Editing a nanobody against an anti-sigma factor antagonist

The target is an anti-sigma factor antagonist from Eubacteriales, possibly one domain of it: MPVETQLNVKTRDAGGKTLIFDLSGDLTRQGEEEMISSYTLASRRGTIKFIYNFARVGDINSTGIAILIGIISEARKSNNQKIIVCNLNPHYEKVFKMVGLPKYIEIVSEEKQALEDRV

The starting binder is a nanobody: DVQLVESGGGLVQPGGSLRLSCAASGDISSSSIMGWYRQAPGKQRELVATILPDDLPAYADSVKGRFTISRDNAKNTVYLQMNSLRPEDTAVYYCNAIVFEGRYKIYYYWGQGTLVTVSS

Predicted starting complex, target first:
């Protein structure tokens, strides 16, 4: 049976109140606390552009998508926050698009594209 | 194995209402993502509405405010309430379920469709 890999979140400050979240491991229930706490801290510190880098993410399940949706919902309450996702595995990009996430977030291929859209 | 059966389609006048139902049979978890898609003749299948965990819906812009998606997990059924119907809503409506069964195991299930015709 496959073993879930613990989710880790590392942040990189990209200037202009832009923070990059380097995700690694699996985005499932066990990653909820790390995802929410890192978002909440960044939001309280004035981040307005949130770039989630999925390059090192393995598995994403429906609970993982729900965690991300919870963050999207909180960001929308702030009225000025933007969420961008990059380096998403094609399997999960299909799911994100099918369920309508592009209405709420930007999905780009690579990090440099996420940084270009900061205006 | 999962089967999805749509019902509730039919012929209705512009401005009318219909309620579509999609009953899921088989092993489907309450955390599955379900939704409605439609395909008009000569067009690509398009998203109409989805219902995500925590009941967060997504709607196509053309139906927002007129259509409402809902879910009854006890019955494994998703509904689409369609109000203020227009001729451009004419299409075959398909129910969809996305089921996650482990690392990279994502399964997509489609119903056979139910025809909605909106005509004077």

The site is a largely hydrophobic helical surface that includes target Ile65, Ala66, Ile69, Tyr92, Val95, Met98 and Val99, bordered by a loop carrying Asp59. The nanobody meets it with its three binding loops, CDR1 to CDR3, and some framework residues.

Every structure and binding effect here is computed, not measured. Numbering runs sequentially along each chain rather than by an antibody scheme, and residues are the binder's unless marked as the target's. Each round is compared with the working design, the best so far.

Round 1. Does Phe100→Ile/Arg103→His, both in CDR3, make the binder stickier?

Result: No, it is predicted to be less sticky. Ile100 still lies against target Asn61, Ser62 and Ile65, and adds hydrogen bonding to Ser62. His103, however, lacks the arginine's salt bridge to target Asp26. Losing either the ring or the charge could be responsible.

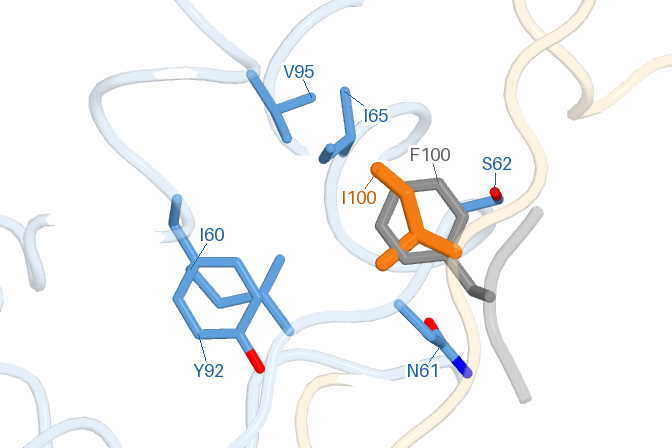
Phe100→Ile near target Asn61, Ser62 and Ile65, with the old side chain gray, the new one orange and target residues blue. Each close-up shows one of several predicted models, with close polar atoms joined by dashes; the text counts only contacts that most of the models share.

Round 2. What does Thr50→Ser/Leu52→Asn in CDR2 do to complex formation?

Result: It is predicted to be strongly disfavoured. Both original residues touch target Val99, and Leu52 also covers target Ile69. The variant has no reliable placement, plausibly because smaller, more polar side chains cover this greasy patch poorly.

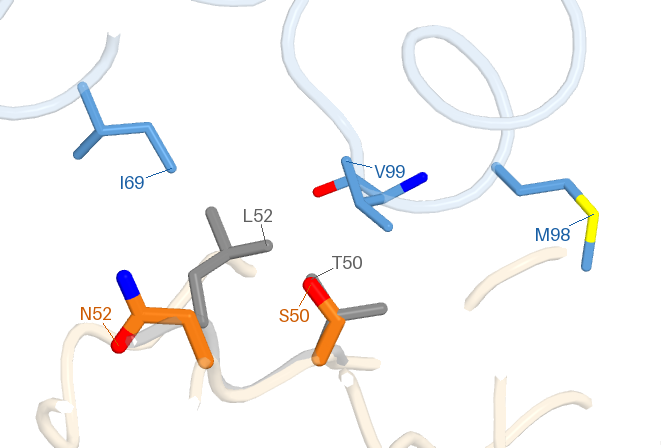
Thr50→Ser/Leu52→Asn overlaid on the working design's pose, near target Ile69, Met98 and Val99.

Round 3. How would Pro53→Phe/Tyr104→Trp change engagement with the target?

Result: Predicted engagement weakens sharply. Pro53 in CDR2 rests on target Ala66, and Tyr104 in CDR3 on target Tyr92. Added bulk or the loss of proline's rigidity may be to blame, but the model cannot settle on a complex.

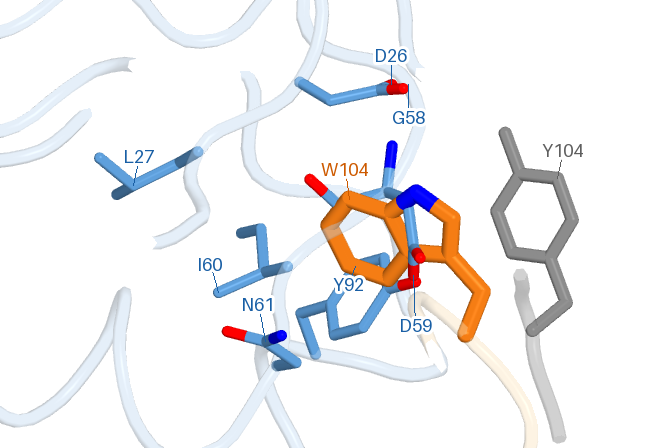
Tyr104→Trp overlaid on the working design's pose, near target Asp59, Asn61 and Tyr92.

Round 4. Does Ile98→Trp in CDR3 improve binding?

Result: No, predicted binding is much worse. Ile98 fits against target Val95 and Met98, whereas the tryptophan variant finds no convincing fit. The large, rigid ring probably needs more room than this spot offers.

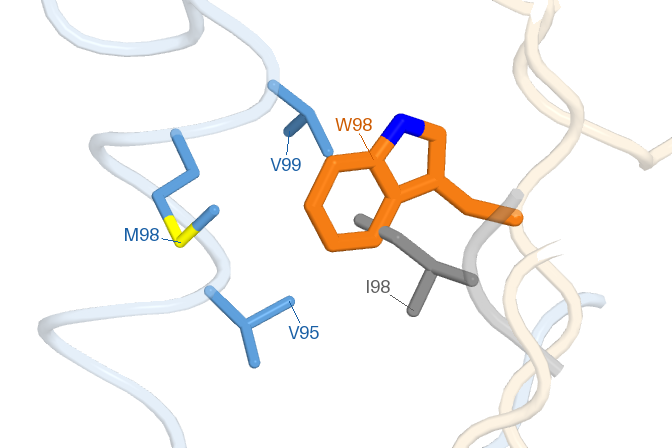
Ile98→Trp beside target Val95, Met98 and Val99.

Round 5. Does Ile33→Leu/Tyr104→Phe make the binder stickier?

Result: No, it is modelled as less sticky. Leu33 in CDR1 keeps target Val99 and adds Ile65. Phe104 leaves target Tyr92 for Pro2 and Asp59, while Ile98 loses target Val95. These CDR3 shifts may outweigh the gain.

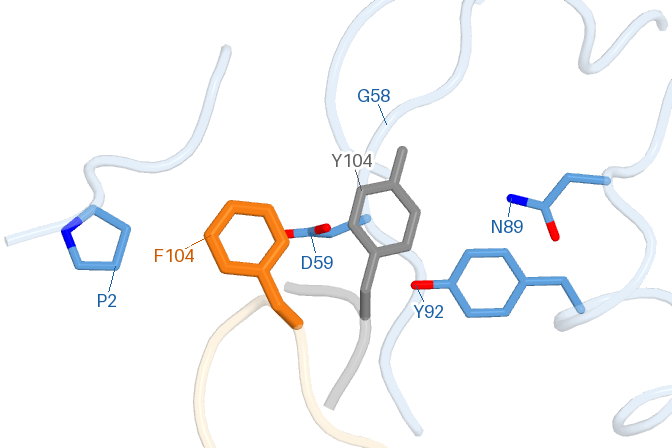
Tyr104→Phe among target Pro2, Asp59 and Tyr92.

Round 6. How does complex formation respond to Pro53→Tyr/Arg103→Glu?

Result: It is computed to be heavily disfavoured, with no trustworthy arrangement of the chains. Glutamate could be repelled by target Asp26 and Asp59, the arginine's partners. A large ring replacing the proline beside target Ala66 is also suspect.

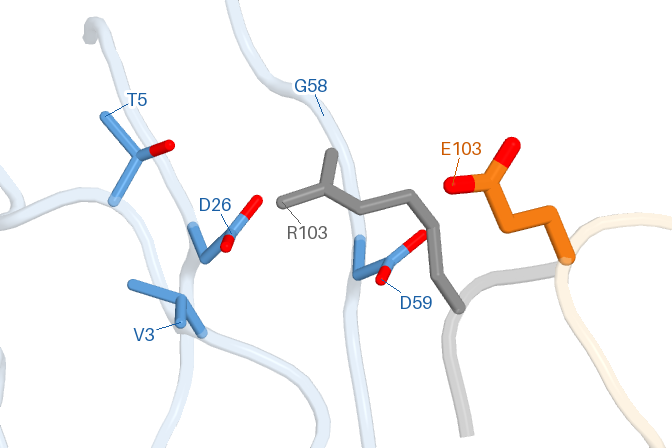
Arg103→Glu near target Asp26, Gly58 and Asp59.

Round 7. How would Ala58→Ile/Ile98→Val change engagement?

Result: Predicted engagement is essentially unchanged, so the working design stays. In CDR2, Ile58 reaches target Gly100 and Tyr104, which alanine only grazed. The shorter Val98 gives up target Val95 and merely brushes Met98. Gain and loss may cancel.

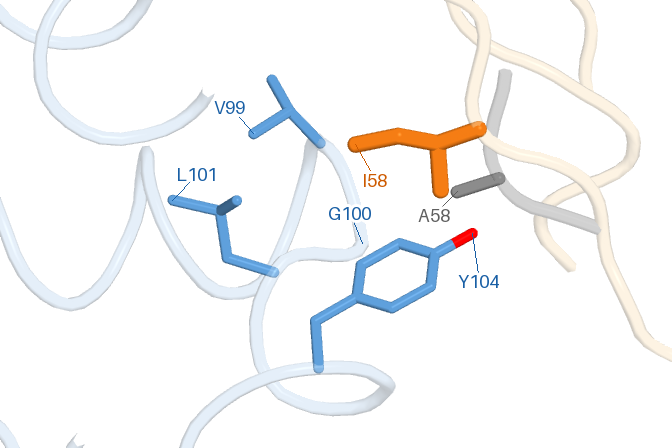
Ala58→Ile beside target Val99, Gly100, Leu101 and Tyr104.

Round 8. Does Ser31→Gln/Phe100→Tyr improve binding?

Result: No, it makes predicted binding far worse. Ser31 in CDR1 hydrogen-bonds through its backbone to target Ser62, which Phe100 also touches. Enlarging both may crowd that corner, although the variant's position is too uncertain to tell.

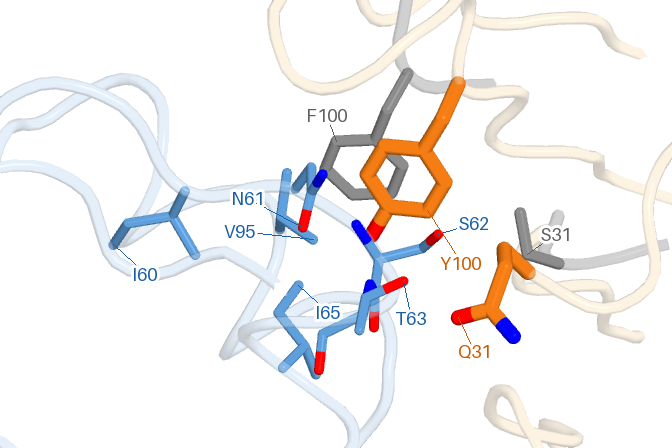
Ser31→Gln/Phe100→Tyr overlaid on the working design's pose, near target Asn61, Ser62 and Ile65.

Round 9. Does Ala58→Ile/Glu101→Arg make the binder stickier?

Result: Yes, it is predicted to be stickier, and becomes the working design. Ile58 now nestles against target Val99, plausibly adding hydrophobic burial. Position 101 in CDR3 has no lasting contact before or after, so its charge reversal could only help indirectly. The gain comes despite framework Lys64 nearing the like-charged target Arg76, and neither edit can take sole credit.

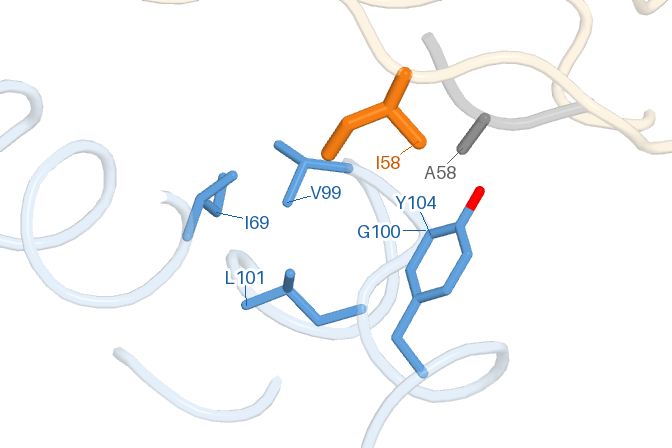
Ala58→Ile among target Ile69, Val99, Gly100 and Tyr104.

Round 10. What do you expect of Asp54→Asn/Arg103→Lys for complex formation?

Result: It is predicted to be favoured, and both edits are kept. Arg103 by now leans only on target Asp59; lysine keeps that contact and the positive charge, and adds target Gly58. Position 54 in CDR2 makes no stable contact in either form, and Lys64 moves away from target Arg76. These small shifts explain the gain only partly.

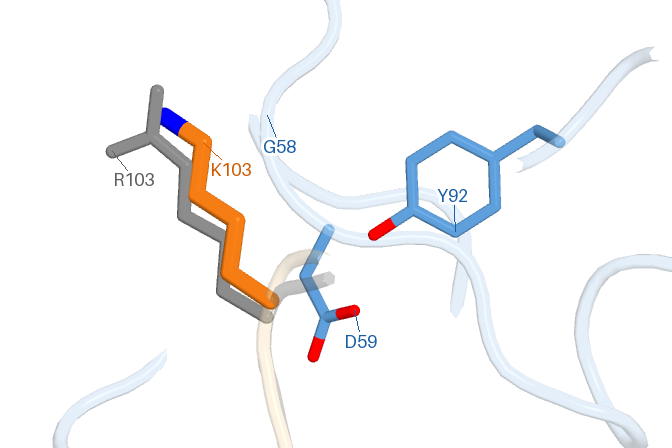
Arg103→Lys beside target Gly58, Asp59 and Tyr92.

Round 11. How would Tyr108→Phe in CDR3 change engagement?

Result: Modelled engagement weakens greatly. Either ring lies on target Lys94, Val95 and Met98, so local contacts do not explain the drop. Elsewhere, Phe100 loses target Val95 and Tyr104 loses its backbone hydrogen bond to target Tyr92, hinting that the hydroxyl helps hold the loop's shape.

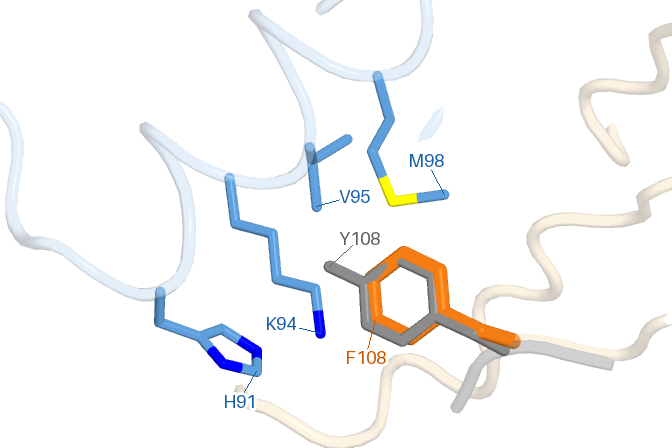
Tyr108→Phe against target Lys94, Val95 and Met98.

Round 12. Does Leu52→Ile/Lys103→Ile improve binding?

Result: No, predicted binding is worse. Ile52 retains target Ala66 and Ile69 but no longer reaches Ile65. Ile103 still touches target Gly58 and Asp59, but offers the aspartate no opposite charge. Either loss could matter.

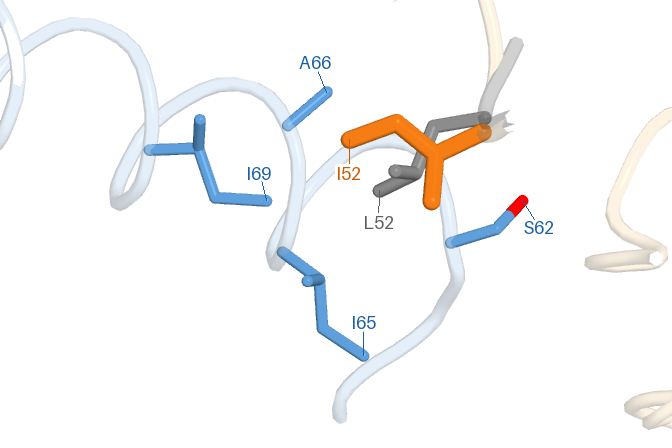
Leu52→Ile near target Ile65, Ala66 and Ile69.

Round 13. Does Leu52→Phe make the binder stickier?

Result: Yes, it is computed to be stickier, and the edit is carried forward. Leucine covered target Ile65, Ala66 and Ile69; phenylalanine spans Ile65, Ile69 and Val99, apparently filling more of the hydrophobic surface between the helices. Its neighbours adjust: Ile33 trades target Val99 for Ile65, Pro53 touches target Ala66, and Asn54 hydrogen-bonds to that alanine's backbone.

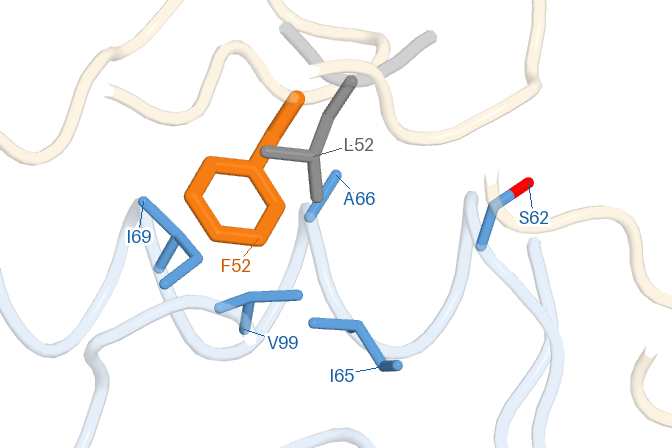
Leu52→Phe among target Ile65, Ala66, Ile69 and Val99.

Round 14. What does Ile98→Asn/Gly102→Asn, both in CDR3, do to complex formation?

Result: It is predicted to be strongly disfavoured, and no dependable complex emerges. Asn98 puts a polar group where isoleucine met target Met98. Gly102 only skims target Asp59 and Tyr92, but the loop may need its flexibility.

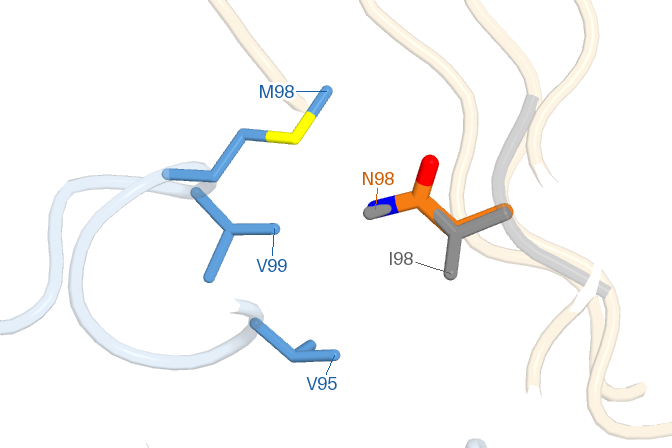
Ile98→Asn overlaid on the working design's pose, near target Val95, Met98 and Val99.

Round 15. How would Tyr104→Phe alone change engagement?

Result: It leaves predicted engagement about the same, and is not adopted. The hydrogen bond to target Asn89 goes, but the ring stays against target Asn89, His91 and Tyr92, and the backbone bond to Tyr92 survives. This hydroxyl seems dispensable in the working design.

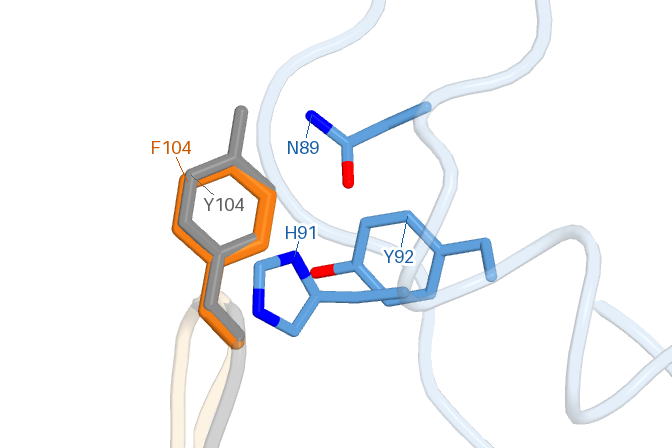
Tyr104→Phe beside target Asn89, His91 and Tyr92.

Round 16. Does Phe100→Leu improve binding?

Result: No, binding is expected to be worse. Leucine keeps target Asn61, Ser62, Ile65 and Val95 and even adds Tyr92. However, Lys103 leaves target Gly58 and Asp59, and Tyr104 loses its bond to target Asn89. The phenyl ring may help position the rest of CDR3.

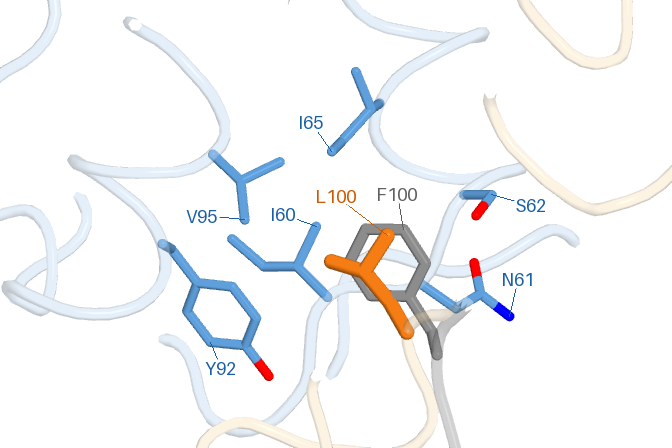
Phe100→Leu among target Asn61, Ser62, Ile65, Tyr92 and Val95.

Round 17. Does Phe52→Asp/Gly102→Tyr make the binder stickier?

Result: No, it is predicted to be far less sticky. Asp52 loses target Ile65 and Val99 and sets a charge against Ala66 and Ile69, which is probably costly. Tyr102 reaches target Pro2, but replacing glycine may strain the loop.

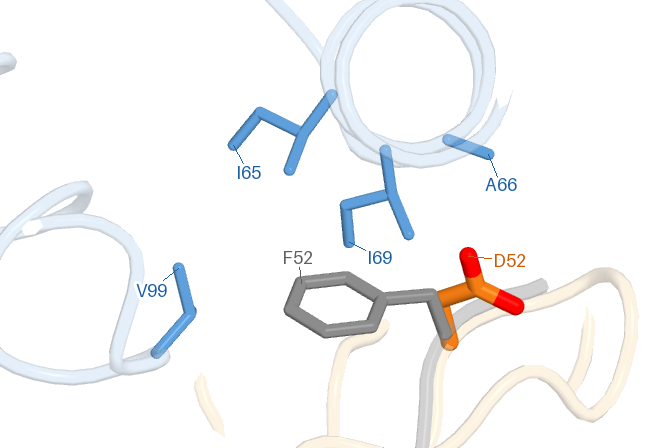
Phe52→Asp near target Ile65, Ala66, Ile69 and Val99.

Round 18. How does complex formation respond to Asn96→Trp/Ile106→Trp in CDR3?

Result: It is predicted to be disfavoured. Asn96 hardly reached target Met98, while Trp96 gains target Val99. Trp106 abandons target His91 and Tyr92 for Lys94, Val95 and Met98, and Tyr108 loses target Lys94 and Val95. The new ring seems to compete with its neighbour for the same surface.

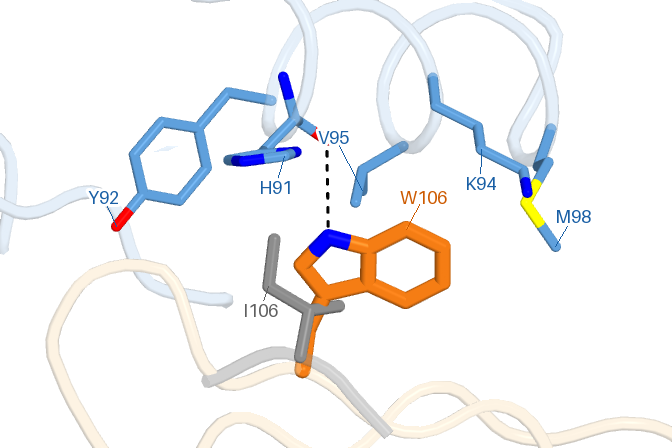
Ile106→Trp among target His91, Tyr92, Lys94, Val95 and Met98.

The best design overall comes from round 13 and carries Leu52→Phe/Asp54→Asn/Ala58→Ile/Glu101→Arg/Arg103→Lys. It is predicted to bind far better than the start, with a confidently modelled interface, although Lys64 again sits near target Arg76.

Its sequence is: DVQLVESGGGLVQPGGSLRLSCAASGDISSSSIMGWYRQAPGKQRELVATIFPNDLPIYADSVKGRFTISRDNAKNTVYLQMNSLRPEDTAVYYCNAIVFRGKYKIYYYWGQGTLVTVSS

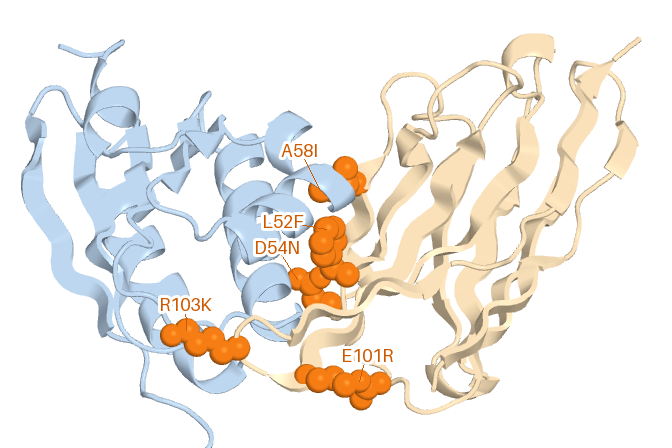
The whole final complex, with the target pale blue, the binder pale orange and side chains that differ from the start as orange spheres.

For this target, the predictions favor hydrophobic cover of the helices, sized to each position. In CDR2, that means Phe52 across target Ile65, Ile69 and Val99, supported by Thr50, Pro53 and Ile58. In CDR3, it means a medium aliphatic residue at 98 against target Met98, phenylalanine at 100 by target Ser62 and Ile65, tyrosine or phenylalanine at 104 by target Tyr92, and Ile106 beside Tyr108, hydroxyl intact. At the rim, they favor a positive residue at 103 near target Asp59.

They argue against tryptophan at 98, leucine at 100 and phenylalanine at 108. On the weaker evidence of paired edits, they also discourage polar residues at 52 or 98, large rings at 53 or 106, an acid at 103 and replacing Gly102.